The target is a FUZ/MON1/HPS1 first Longin domain-containing protein from Candidatus Heimdallarchaeota.

Target sequence: MADDVFIIDSSGIPYYSRCFGGETCKMRPDHTLQTGFLAAIYAFSKESYGQQEIQTVIFSDLKLHFRVDNERDVIVVFTTPMSETDEEVKNQMDMTYGAFLEMYEDQIGRGYSEPAVFDGFDEVLYNLNVVKSKPMGMINLGEKVRGWKRLFKKYKHK

Starting minibinder: SIDKKIIQKIFKLLEEFYKFFIRGLKKGRYNLKKVLKAVKKFAKAFERAVKKNGLNSPAYKAVLRFLKRAIKILERRVKKQQ

Every structure and outcome here is a model's prediction, and none comes from an experiment.

The first design makes the substitution R77L in the binder's helix 3 and scores below the starting sequence. The model cannot place either version on the target with confidence, so no contact explains the difference. The starting sequence remains the baseline, the design on which new substitutions are made.

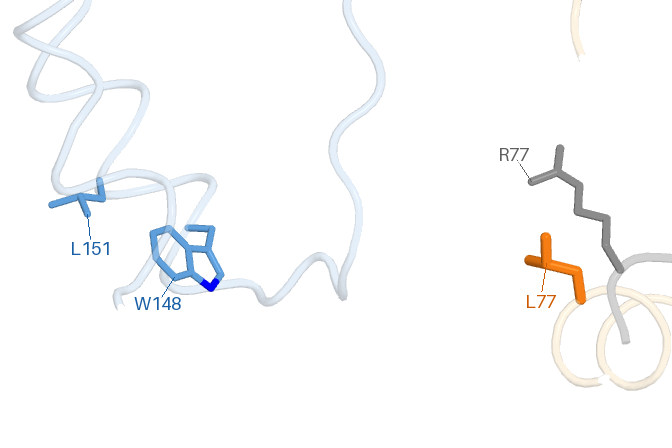
R77L is shown with the old side chain in gray, the new one in orange, and target residues W148 and L151 in blue. Throughout, dashed lines are the polar contacts of just the one model drawn; the text goes by what most predictions agree on, which may be fewer bonds.

I7R+L14M+A59G+I73V is predicted to be beneficial. The binder now takes a definite position. On helix 1, R7 lies against target F44, and M14 meets target F37, A40 and I41. On helix 3, G59 grazes target A43, F44 and E47, while V73 rests on target L33. Flexible, nonpolar methionine plausibly suits its hydrophobic patch, but no single substitution can take the credit. All four enter the baseline.

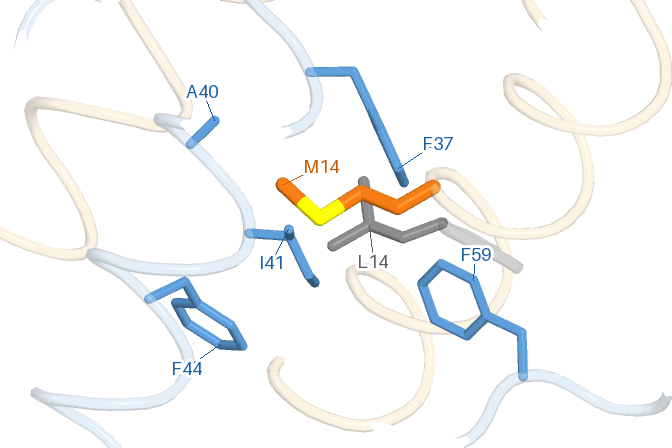
L14M is shown with target F37, A40, I41, F44 and F59.

I10V, in helix 1, is predicted to be neutral. Valine is one carbon smaller than isoleucine but still reaches target F44. Elsewhere, binder R7 gains contact with target E47 and binder R23 forms a salt bridge with target D61, while binder E15 loses a hydrogen bond to target S60. These changes may offset one another. The baseline keeps I10.

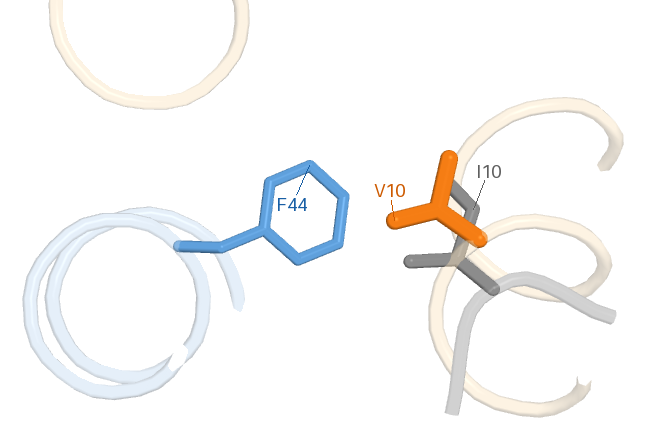
I10V is shown beside target F44.

With F66E, the design is far less likely to bind, by the model. In the baseline, this helix 3 phenylalanine covers target G36, F37 and A40, and with glutamate the binder has no reliable placement. The likely reason is that a carboxylate is costly to strip of water, and this nonpolar surface offers nothing in return. F66 stays.

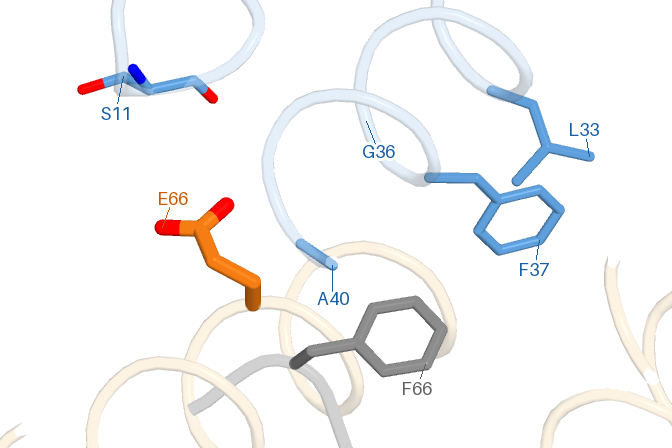
F66E is shown with target S11, L33, G36, F37 and A40.

G24M scores below the baseline and is dropped. The helix 1 glycine only brushes target M27, and with methionine the model is unsure where the binder sits. There may be too little room for a long side chain, though so slight a contact does not settle the cause.

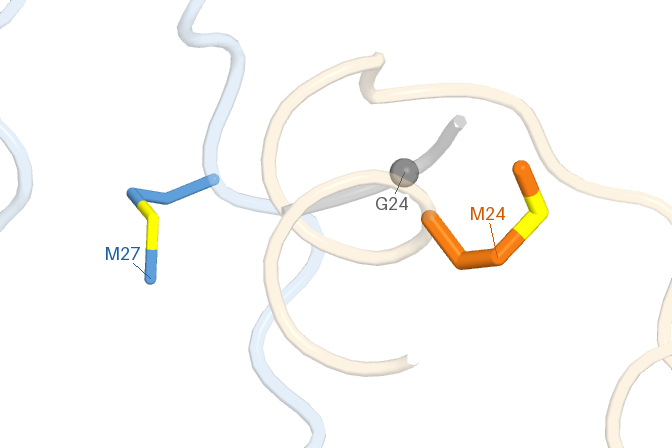
G24M is shown next to target M27.

I22V+R23K+S57G is expected to make a stronger binder. In helix 1, I22 lay against target Q34 and F37, whereas V22 just reaches target R28. Binder position 23 stays positive but switches its salt bridge from target D4 to D61. In a binder loop, G57 gives up the serine's hydrogen bond to target E47. Binder F17 also gains target F37, and binder M14 loses target A40. The benefit may come from the interface settling differently as a whole, and all three substitutions are carried forward.

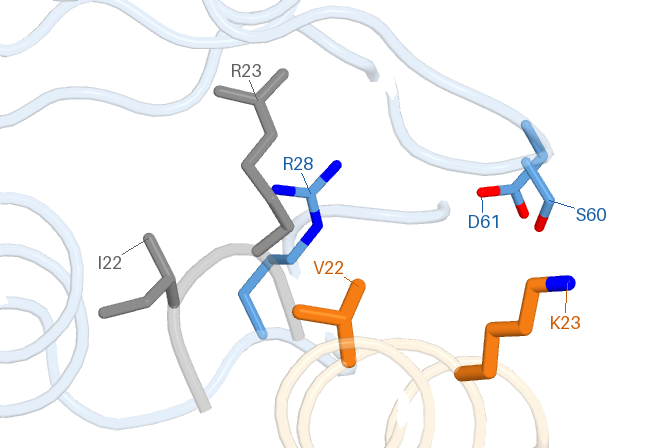
I22V and R23K are shown with target R28, S60 and D61, with the old binder laid onto the new pose.

R7Y+E15D+Y18F is predicted to be strongly deleterious. These helix 1 positions all touched the target: R7 at target S48, E15 at target F59, and Y18 among target F37, F59, L62 and L64. The variant has no dependable binding position. Losing a positive charge, shortening an acid or removing a hydroxyl could each contribute, and none is kept.

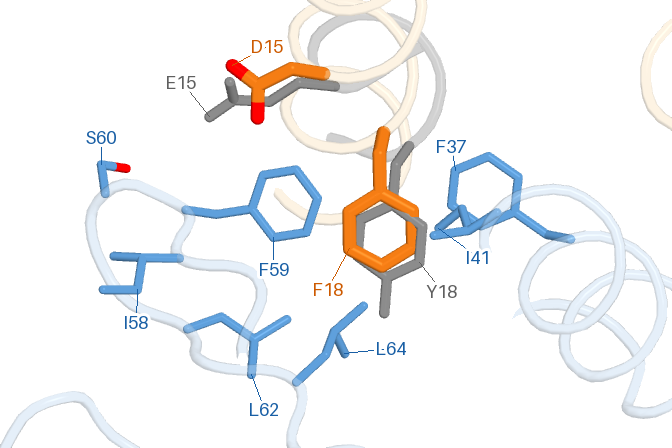
Y18F and E15D are shown with target residues including F37, F59, S60, L62 and L64.

F66E, made again on the current baseline, scores far below it. Here the ring lay over target L33, G36 and F37, and replacing it once more leaves the complex uncertain. The same result in two backgrounds supports the idea that this patch disfavors a buried charge. F66 is retained.

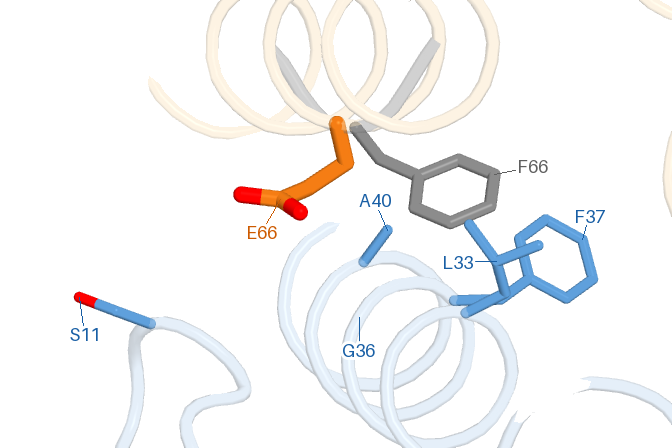
F66E is laid onto the earlier design's pose, near target L33, G36, F37 and A40.

The design E15A+F21L+F66Y is predicted to bind much more weakly. Before the change, binder E15 touched target F59, binder F21 touched target P29 and L33, and binder F66 covered target L33, G36 and F37. Afterward, no arrangement is convincing. Two side chains shrink while a third gains a hydroxyl, and this design cannot separate their effects. The baseline is unchanged.

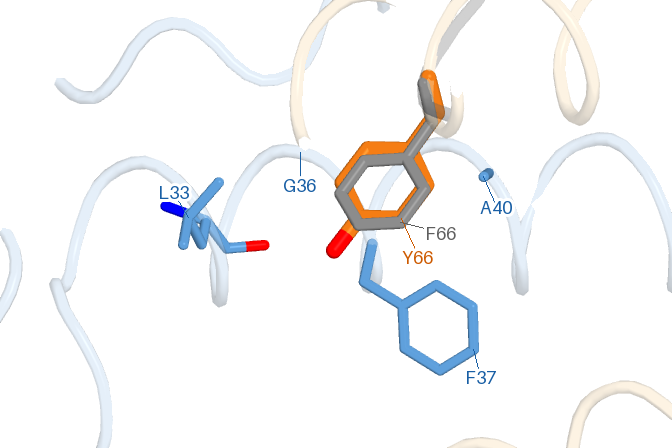
F66Y is laid onto the earlier design's pose, with target L33, G36, F37 and A40.

F21L alone is predicted to bind much more tightly and becomes the baseline. Where phenylalanine met target P29 and L33, leucine meets target L33 and F37. At the binder's N-terminus, S1 now touches target Y49, R7 hydrogen-bonds to that tyrosine, and I2 forms a backbone-to-backbone hydrogen bond with target S48. Binder V73 loses target L33. The smaller hydrophobic side chain may let helix 1 seat better along its length. The preceding result therefore probably reflects E15A, F66Y or both: a grouped design can hide a useful substitution.

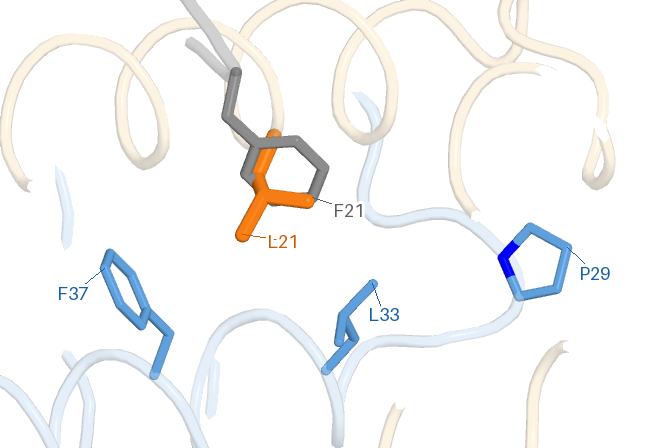
F21L is shown with target P29, L33 and F37.

E15I+L25Y+V35Q+G57D scores far below the baseline and is discarded. The model no longer settles on a placement. Binder L25, V35 and G57 had only glancing contacts, with target M27, L33 and E47 respectively. Binder E15, however, lay against target F59 and hydrogen-bonded to both the backbone and side chain of target S60. Isoleucine's side chain cannot make those bonds, so E15I is a reasonable suspect, although it is not isolated.

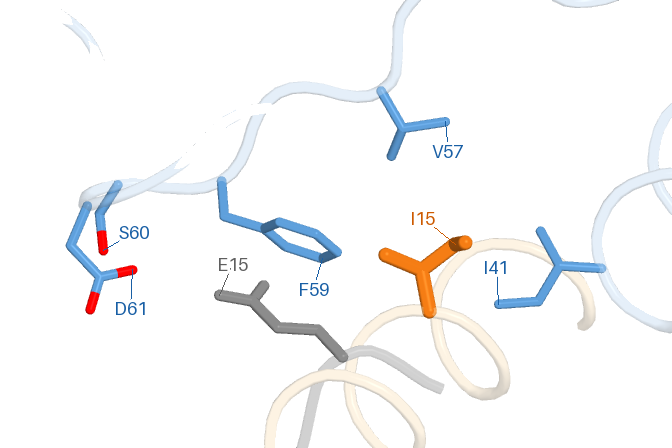
E15I is shown with target I41, V57, F59, S60 and D61.

E15A+K26R+F66Y is expected to be a far weaker binder. Alanine removes the group that bonds to target S60, and tyrosine brings a hydroxyl toward the nonpolar target residues L33, G36, F37 and A40. K26R conserves a charge that only skimmed target T24 and M27. The variant cannot be placed reliably and is not kept. Both designs containing E15A+F66Y fare poorly, but neither shows what F66Y would do alone.

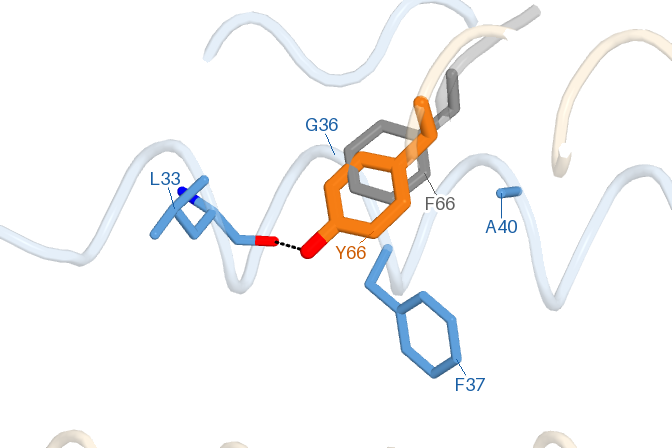
F66Y is shown against target L33, G36, F37 and A40.

F17Y, in helix 1, is predicted to be strongly deleterious. Either ring contacts target F37, so the local contact does not explain the result. Farther away, binder S1 loses target Y49, binder I2 loses its backbone bond to target S48, and binder Y18 loses target L38, although binder L74 gains target L33. Accommodating the hydroxyl may disturb how the helix sits. F17 stays.

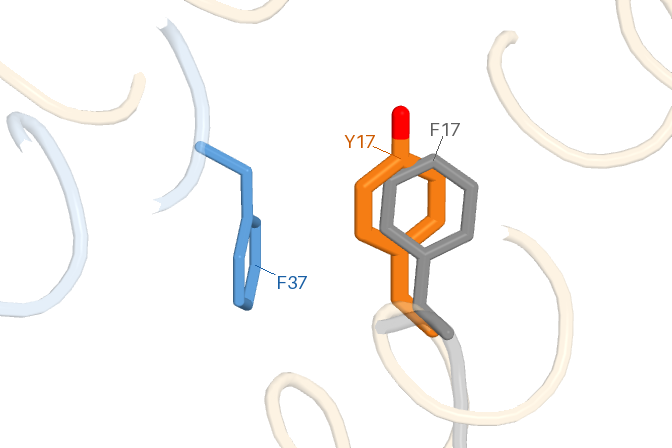
F17Y is shown beside target F37.

By the model, V63N makes the design much less likely to bind. The helix 3 valine sits on target A40 and F44, while the asparagine variant has no well-defined position. The two side chains are similar in size, which suggests that the cost comes from putting a polar amide on a hydrophobic surface. Valine is kept.

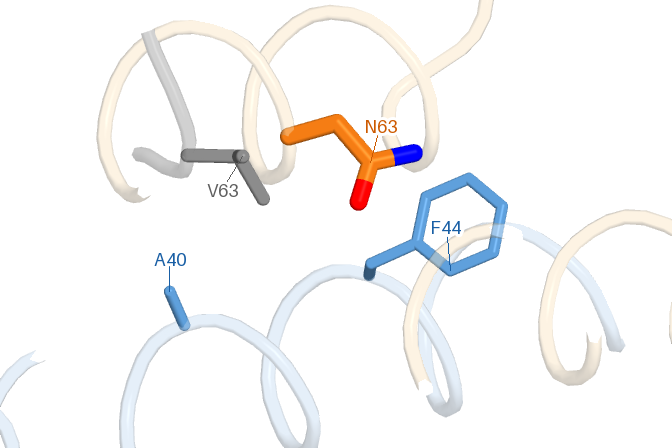
V63N is laid onto the earlier design's pose, with target A40 and F44.

E15K scores far below the baseline. Glutamate lay on target F59 and hydrogen-bonded to target S60, and with lysine the predicted complex becomes unreliable. Lysine reverses the charge and cannot accept hydrogen bonds through its side chain. This single substitution shows that position 15 matters in its own right, probably through the fit of the carboxylate to the target loop. E15 remains.

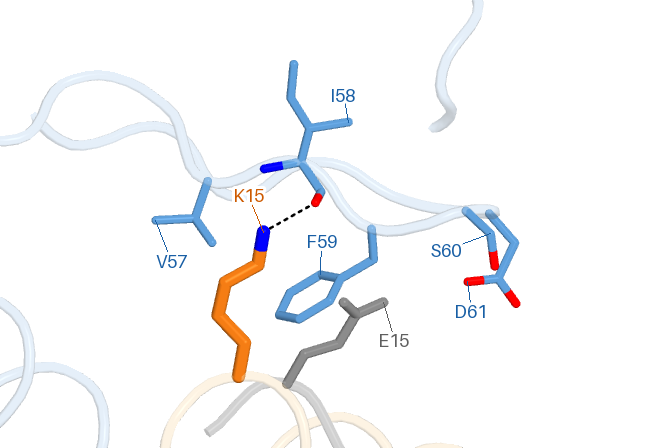
E15K is shown with target V57, I58, F59, S60 and D61.

G28P is predicted to be beneficial and joins the baseline. Neither residue makes steady contact with the target from this binder loop, although binder Y60 gains contact with target S48 elsewhere. Proline restricts the backbone much more than glycine does, so it may steady the turn after helix 1, an effect the contacts cannot confirm.

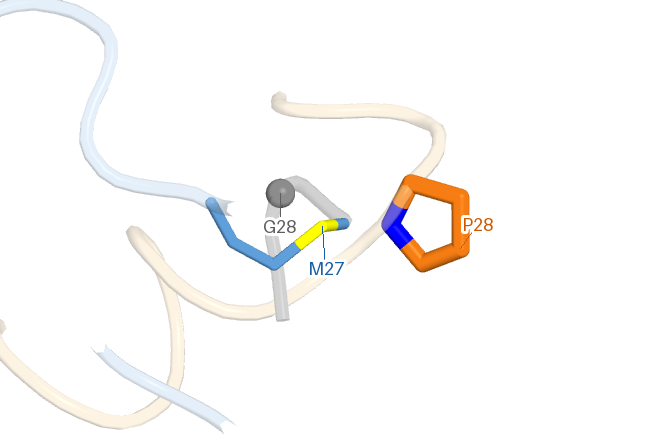
G28P is shown with target M27, with the old binder laid onto the new pose.

E15I+F17L+L25V+K26R is predicted to bind far more weakly. I15 keeps contact with target F59 but loses the bonds to target S60. The smaller L17 and V25 no longer reach target F37 and P29 respectively, while R26 lies more fully on target M27. The binder shifts: its F11 gains target I41, but its S1 and I2 let go of target Y49 and S48. The new packing apparently cannot repay these combined losses, and none of the substitutions is kept.

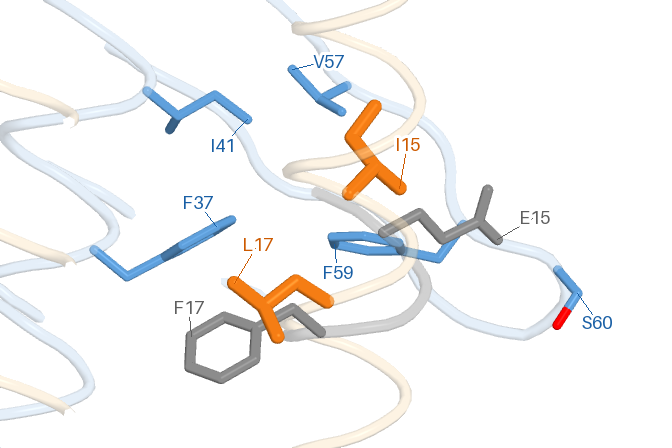
E15I and F17L are shown with target F37, I41, V57, F59 and S60.

The best design overall carries I7R+L14M+F21L+I22V+R23K+G28P+S57G+A59G+I73V. It scores far above the starting sequence, and the model is confident of its interface.

Final sequence: SIDKKIRQKIFKLMEEFYKFLVKGLKKPRYNLKKVLKAVKKFAKAFERAVKKNGLNGPGYKAVLRFLKRAIKVLERRVKKQQ

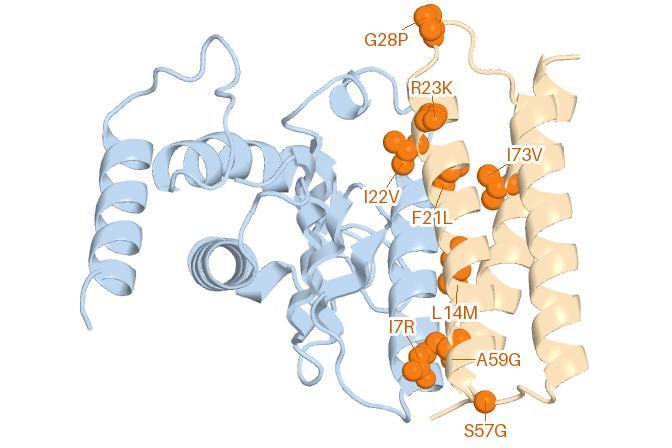
The final complex is shown with the target in pale blue, the binder in pale orange, and side chains that differ from the start as orange spheres.

The predictions favor a binder that covers the target's hydrophobic helical face, L33, G36, F37, A40, I41 and F44, with closely fitted nonpolar side chains. Binder helix 1 supplies I10, F11, M14, F17 and L21, along with the ring of Y18, and helix 3 supplies V63 and F66. Fit appears to count for more than bulk: leucine is much preferred to phenylalanine at binder position 21, and position 10 tolerates valine.

Around that core, the predictions favor glutamate at binder position 15, bonded to target S60, and proline in the binder loop at 28. The preferred model also holds binder S1, I2 and R7 against target S48 and Y49, and pairs binder K19 and R77 with target D61 and D30 respectively. They disfavor methionine at binder position 24, a reversed charge at 15, and added polarity in the core, whether a hydroxyl at 17, an amide at 63 or a carboxylate at 66.